Side-chain preferences of a nanobody against a DUF2283 protein

The surface that the nanobody covers is made of several β-strands and their adjoining loops, where charged side chains lie among aliphatic and aromatic ones. It belongs to a DUF2283 domain-containing protein from Candidatus Woesearchaeota.

Target sequence: MMKITYDKDADAAYIYLAEPSRKSKKTKEVKKHIILDFDEEGILIGVEVLYASKHLPKETLVKAEKLVV

Starting nanobody: QVQLQESGGGLVQPGGSLRLSCAASGFDFRVSYMSWVRQAPGEGREWVSDIGGNGGETVYADSVKGRFTIARDNVKNTLYLLMDSLKSDDTAVYYCARQTLRNLGGGGEHYLHWGQGTQVTVSS

Predicted starting complex, target first:
């Protein structure tokens, strides 16, 4: 199940491509504001988008879950 | 080239205070999640605190809550940890780290970037 969270205060979104409990073992900033998370086997498990309001469709952000820490 | 440079560590007595600083460059500090992490001799790494981009939400480990304050200055690209009421258990190397949103609240073992650390020693 794909899940998107959005921190409106920081304008940062996270797109989960695997269950949130799955551990990130390698992280790579591929562009200044786009960060990829991989598990130990090199499988892409998530994407972090900074300045999300400028890099993601607004309809995506409206549907995103609010980040709760 | 990303750089995180911690400073402000030292030797203090129990009950004392210190202010740690971390100068950041090579990435967009203002929007990045940042953390302090510490490691005592012979121990694993212990997450201390997070602060969100734009001076957003702060979160603290239970062991430091009420005594430590994380802060940031997005003009100077500097992260701070204000430490009060220091105890011997706070003795550790303190690292400034760039945190990912997935790992907030000590949820993971991996950070994007790490500093070299600054030693804090609390001893009578």
């Amino acid at each position: 199940m794909m899940k998107i969270t959005y921190d409106k205060d920081a304008d940062a979104a996270y797109i989960y491509l695997a269950e949130p409990s799955r551990k990130s073992k390698k992280t790579k900033e591929v562009k200044k504001h786009i960060i990829l998370d991989f598990d130990e086997e090199g499988i892409l498990i998530g994407v972090e988008v900074l300045y999300a309001s400028k890099h993601l469709p607004k309809e995506t952000l409206v549907k995103a879950e609010k980040l709760v820490v | 080239q990303v750089q995180l440079q911690e400073s402000g560590g030292g030797l203090v007595q129990p009950g004392g205070s210190l202010r740690l600083s971390c100068a950041a460059s090579g990435f967009d500090f203002r929007v990045s999640y940042m953390s302090w992490v510490r490691q005592a001799p012979g121990e694993g790494r212990e997450w201390v605190s997070d602060i969100g981009g734009n001076g957003g939400e702060t979160v603290y480990a239970d062991s430091v809550k009420g005594r430590f304050t994380i802060a940031r200055d997005n003009v100077k690209n500097t992260l701070y940890l204000l430490m009060d009421s220091l105890k011997s258990d706070d003795t550790a190397v303190y690292y400034c780290a760039r945190q990912t949103l997935r790992n907030l609240g000590g949820g993971g073992e991996h950070y994007l970037h790490w500093g070299q650390g600054t030693q804090v020693t609390v001893s009578s």

Residues are numbered sequentially along each chain, not by an antibody scheme. Every structure here is predicted, and every outcome comes from comparing computed interfaces, with nothing measured. Each step makes one swap in the working design, the best nanobody so far, and is judged against it.

The first step, R30Y, replaces a CDR1 arginine that only grazes the target's Tyr51. Predicted affinity is essentially unchanged, and the arginine stays. The tyrosine makes the same glancing contact, so its ring apparently finds little to pack against.

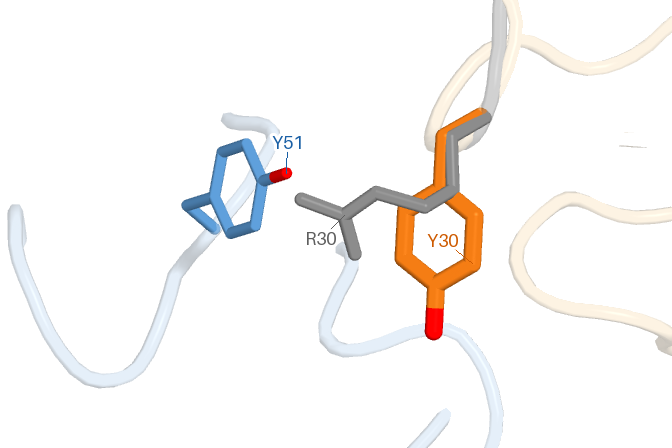
R30Y beside target Tyr51, with the old side chain in gray, the new one in orange and the target residue in blue. These views use one predicted model apiece and draw its polar contacts as dashes; only those that persist from model to model count as bonds in the text.

R30G removes that same side chain from the edge of target Tyr51. Predicted binding again holds level, and the swap is not adopted. Glycine makes no lasting contact, and the similar results for three very different residues suggest that this position contributes little.

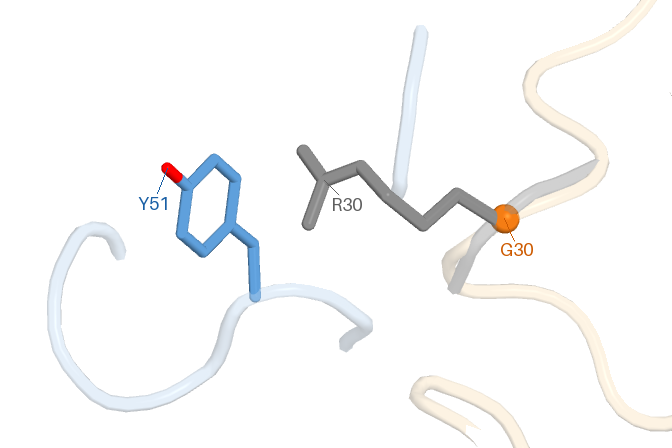
R30G next to target Tyr51.

In CDR3, R98G takes away an arginine that forms a salt bridge with the target's Glu29. Predicted affinity falls sharply, so Arg98 is retained. The variant cannot be placed reliably on the target. Loss of the charge pair is a likely cause, although glycine may also loosen the base of the loop.

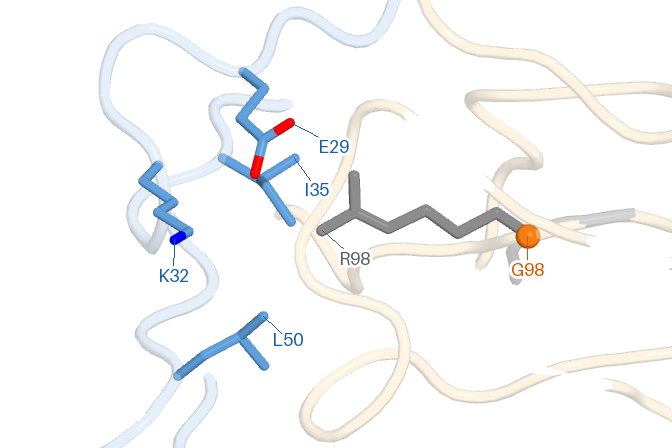
R98G overlaid on the working design's pose, with target Glu29, Lys32, Ile35 and Leu50.

L101M changes a CDR3 leucine that rests against target Ala12, Tyr14, Glu48 and Leu67, with a backbone hydrogen bond to Glu48. Predicted binding is stronger, and Met101 enters the working design. Methionine keeps the backbone bond and trades packing against Glu48 for packing against Ala13. Elsewhere, binder Tyr33 now meets target Glu48, binder Thr100 hydrogen-bonds to target Asp37, and binder Glu109 pairs with target Lys25. The flexible, unbranched chain may fit this patch more easily and let its neighbours settle.

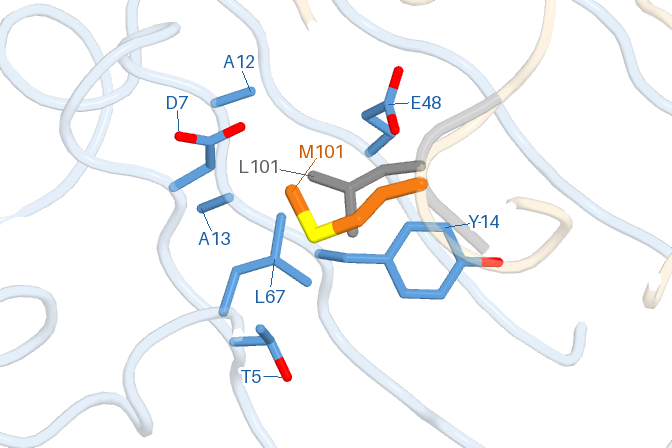
L101M among target Ala12, Ala13, Tyr14, Glu48 and Leu67.

Y33L alters the CDR1 tyrosine that hydrogen-bonds to target Asp7 and lies against Asp7, Ala12 and Glu48. Predicted binding is much weaker, and the tyrosine stays. No dependable bound arrangement emerges. Leucine is hydrophobic but has neither the hydroxyl nor the flat ring, and either could matter here.

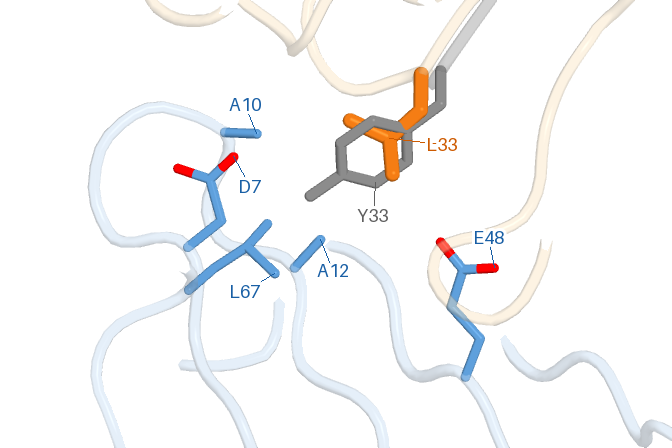
Y33L with target Asp7, Ala12 and Glu48.

T100K puts lysine in place of the CDR3 threonine that bonds to the target's Asp37 and touches its Glu48. The swap is dropped after a large fall in predicted affinity. The variant's position on the target is uncertain. Although a positive charge might seem suited to two acidic neighbours, the site probably has room only for a short polar side chain.

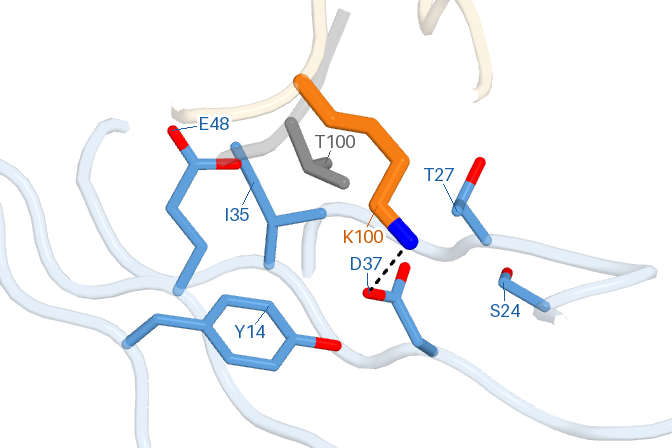
T100K near target Tyr14, Thr27, Asp37 and Glu48.

Further along CDR3, E109H replaces the glutamate that pairs with target Lys25. Predicted affinity falls steeply, leaving Glu109 in place. The modelled complex is too uncertain to supply new contacts, but histidine, being mostly neutral, presumably cannot stand in for a carboxylate opposite lysine.

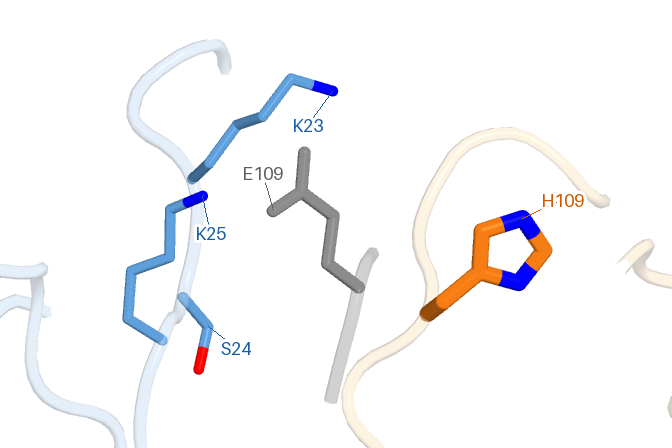
E109H overlaid on the working design's pose, with target Lys23, Ser24 and Lys25.

R102W exchanges a CDR3 arginine that lies against target Tyr14, Tyr16 and Ile45 and hydrogen-bonds to Tyr14 and the backbone of Glu19, Arg22 and Ile45. Predicted binding is weaker, so the arginine is kept. Tryptophan spreads further, reaching target Ala18, Glu19, Pro20, Arg22 and Ser24, but of those hydrogen bonds it keeps only the one to Arg22. Nearby contacts rearrange, and binder Thr100 loses its bond to target Asp37. Broader packing seemingly does not repay the lost polar network.

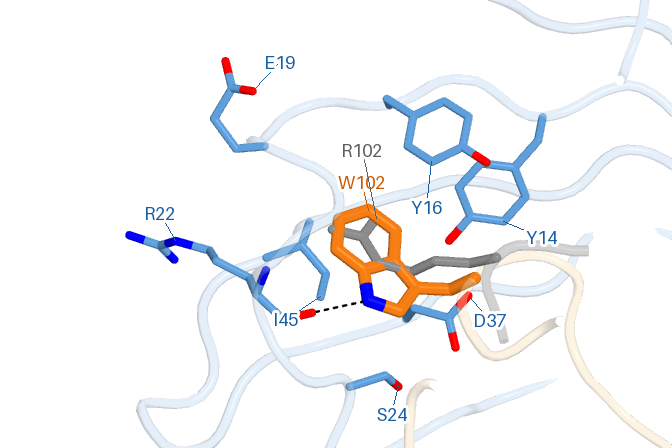
R102W among target Tyr14, Tyr16, Glu19, Arg22 and Ile45.

Y33N returns to the tyrosine that bonds to target Asp7 and touches Ala12 and Glu48. Predicted affinity is far lower, and the working design is unchanged. No trustworthy binding mode is found. Asparagine can donate a hydrogen bond, but it is probably too short to do so from here and covers less surface than the ring.

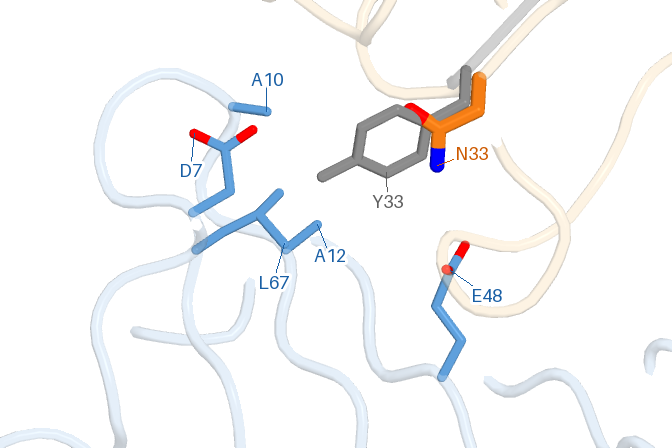
Y33N beside target Asp7, Ala10, Ala12 and Glu48.

N103L concerns a CDR3 asparagine in only light contact with target Ser24 and Asp37. Predicted binding weakens, and Asn103 remains. Leucine finds no stable partner, while binder Tyr33 loses its contact with target Glu48. These small changes do not clearly explain the result; the asparagine may help to shape the loop.

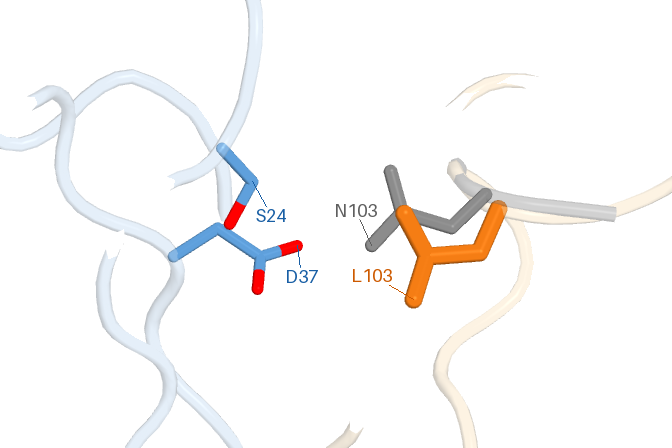
N103L near target Ser24 and Asp37.

R102I places a branched hydrophobic residue where arginine bonds to target Tyr14 and the backbone of Glu19, Arg22 and Ile45. Predicted affinity falls a long way, and the swap is discarded. Isoleucine touches only target Tyr14 and Tyr16, the nanobody shifts, and binder Tyr33, Thr100 and Leu112 lose contacts. Tryptophan's smaller penalty suggests that reach and hydrogen bonding both count, and isoleucine's side chain offers neither.

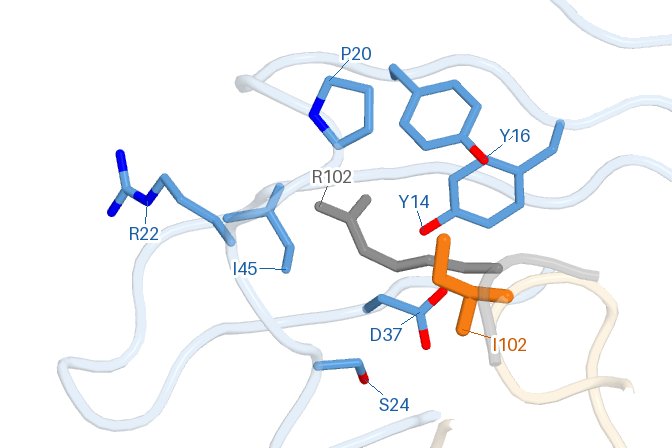
R102I with target Tyr14, Tyr16, Arg22 and Ile45.

In CDR1, D28T replaces an aspartate hydrogen-bonded to the target's His33. Predicted binding is far weaker, so Asp28 stays. The variant has no well-defined placement. Threonine's neutral hydroxyl may lack the charge or geometry with which the carboxylate engages the histidine.

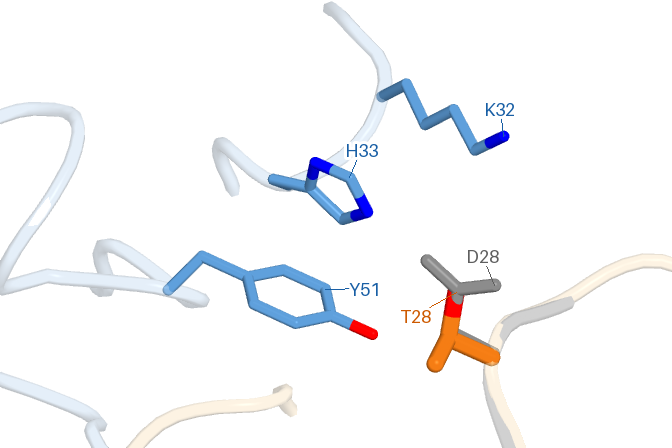
D28T overlaid on the working design's pose, with target Lys32, His33 and Tyr51.

E57K reverses the charge of a CDR2 glutamate that sits close to target Asp9. Predicted affinity rises greatly, and Lys57 joins Met101 in the working design. The lysine forms a salt bridge with Asp9, and binder Asp28 gains packing against target His33. The size of the gain probably reflects a repulsion removed and an attraction added in one swap.

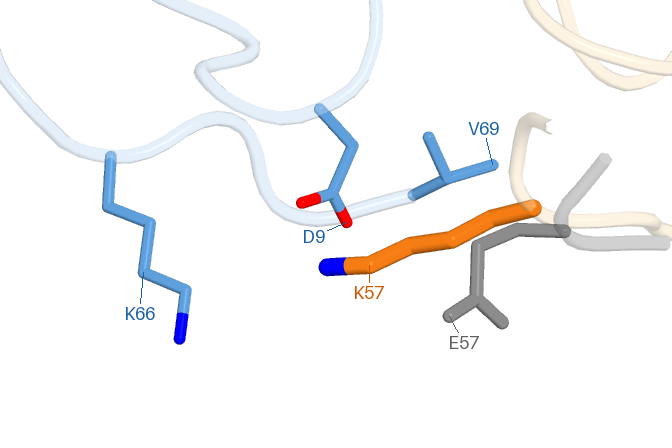
E57K near target Asp9, Lys66 and Val69.

H110Q changes a CDR3 histidine that leans on target Lys25 and hydrogen-bonds to its backbone. Predicted binding strengthens, and Gln110 is carried forward. Glutamine keeps both interactions and extends its packing to target Ser24 and Lys26, although binder Met101 loses touch with target Leu67. A flexible amide side chain may follow this stretch more closely than a rigid ring.

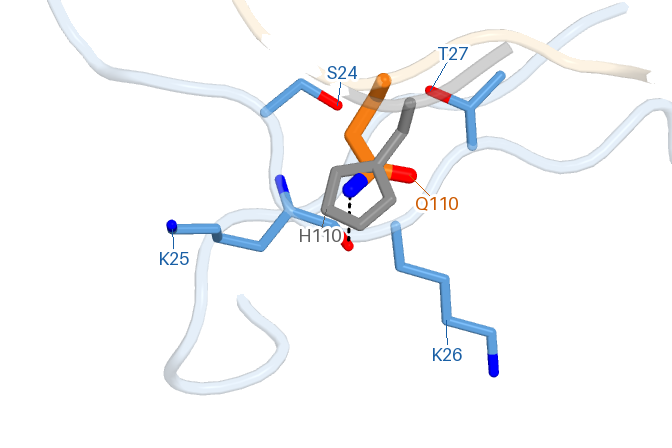
H110Q along target Ser24, Lys25, Lys26 and Thr27.

Y33E substitutes glutamate for the tyrosine, which at this stage bonds to target Asp7 and rests on Ala12. Predicted affinity drops heavily, and Tyr33 is kept. The complex cannot be modelled with confidence. Repulsion from Asp7 is plausible, but since leucine and asparagine also fare badly, the shared cause is more likely the missing ring and its hydroxyl.

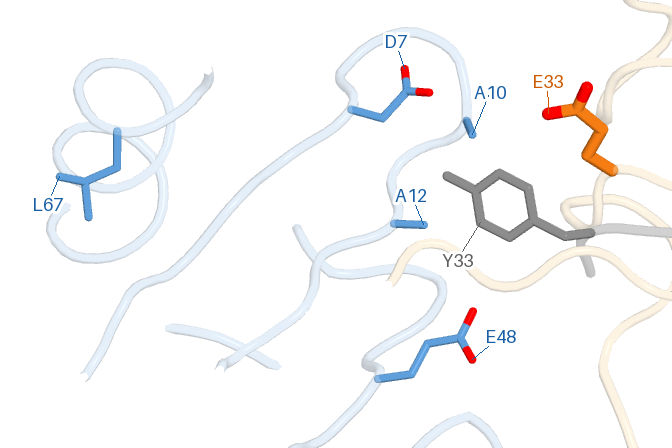
Y33E with target Asp7, Ala12 and Glu48.

M101D introduces aspartate where methionine lies against target Ala12, Ala13, Tyr14 and Glu48. Predicted binding becomes much weaker, so methionine remains. No reliable docking results. Leucine and methionine both fit this largely nonpolar patch, whereas aspartate would probably have to shed water there and sit beside the like charge of Glu48.

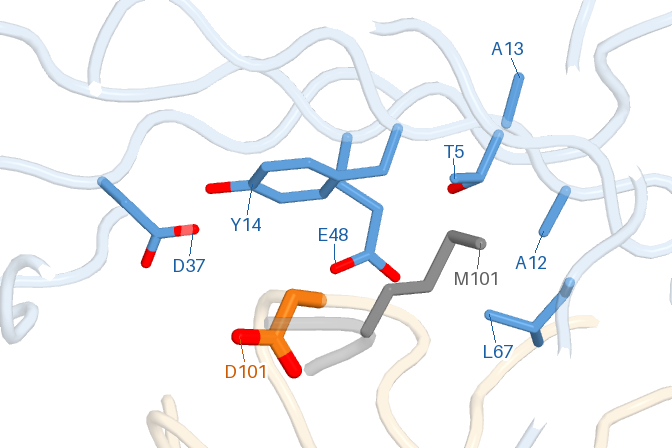
M101D overlaid on the working design's pose, with target Ala12, Ala13, Tyr14 and Glu48.

G53E adds a side chain to a CDR2 glycine that skims target Asp9 and Ala10. Predicted affinity falls sharply, and the glycine stays. Glutamate presses against Ala10, while binder Asn54 loses its hydrogen bond to that residue's backbone. Crowding may displace the loop, and a negative charge near target Asp9 could add to the cost.

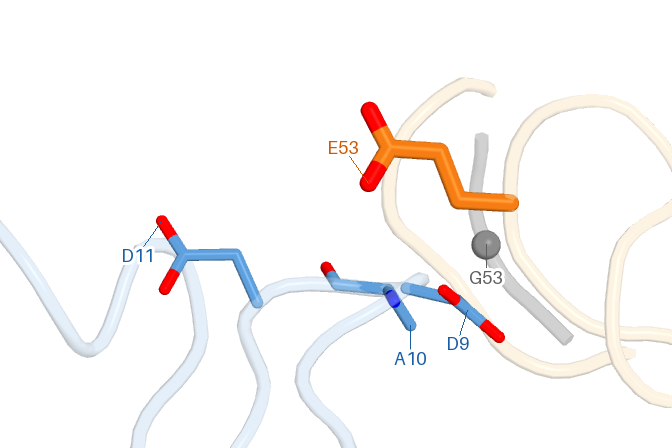
G53E beside target Asp9, Ala10 and Asp11.

V31D replaces the CDR1 valine that sits against target Leu50. Predicted binding is weaker, and the swap is set aside. Aspartate gives up that contact for a hydrogen bond to target His33, and the bond from binder Asn54 to target Ala10 disappears. The new polar contact appears to be worth less than those it displaces.

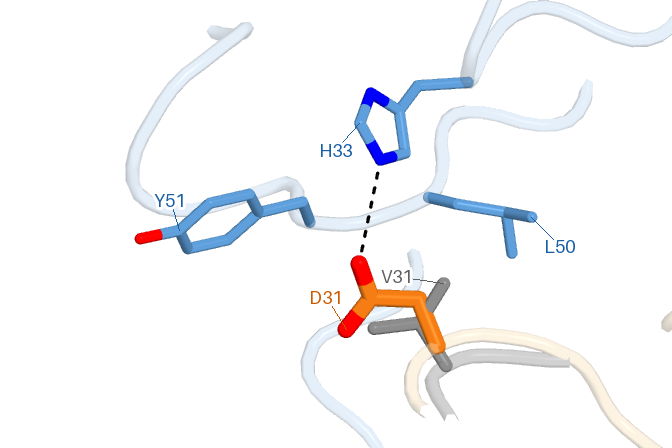
V31D with target His33, Leu50 and Tyr51.

The best design overall is E57K/L101M/H110Q. Its predicted binding is far stronger than that of the starting nanobody, and its interface is modelled with confidence.

Final sequence: QVQLQESGGGLVQPGGSLRLSCAASGFDFRVSYMSWVRQAPGEGREWVSDIGGNGGKTVYADSVKGRFTIARDNVKNTLYLLMDSLKSDDTAVYYCARQTMRNLGGGGEQYLHWGQGTQVTVSS

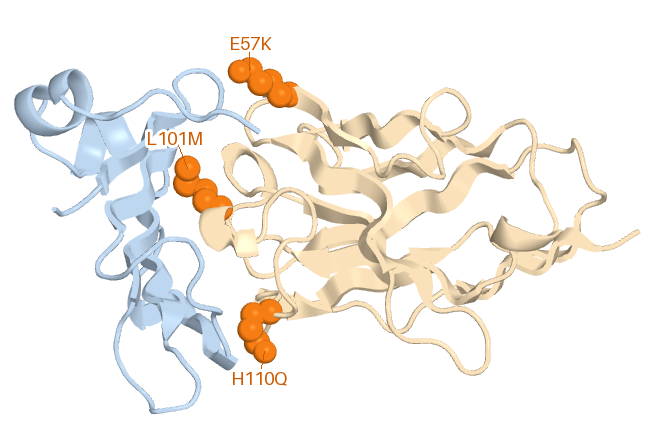
The whole final complex, with the target in pale blue, the binder in pale orange and the side chains that differ from the start as orange spheres.

The predictions favor a binder whose CDR3 carries much of the interface. They prefer a flexible hydrophobic residue at position 101 over target Ala12, Ala13 and Tyr14, and arginine at 102 to bond with the target's backbone. Around these, they favor a small polar Thr100, the amides Asn103 and Gln110, and complementary charges, with Arg98 facing target Glu29 and Glu109 facing target Lys25. In CDR1 they favor Asp28 at target His33, a nonpolar Val31 on target Leu50 and Tyr33 reaching target Asp7, while position 30 is tolerant. CDR2 does best with glycine at 53 and a positive charge at 57, opposite target Asp9.

On the same computed evidence, a binder should avoid acidic side chains at positions 31, 33, 53, 57 and 101, a long lysine at 100, smaller substitutes for Tyr33, and hydrophobic residues that trade away the hydrogen bonds of Arg102.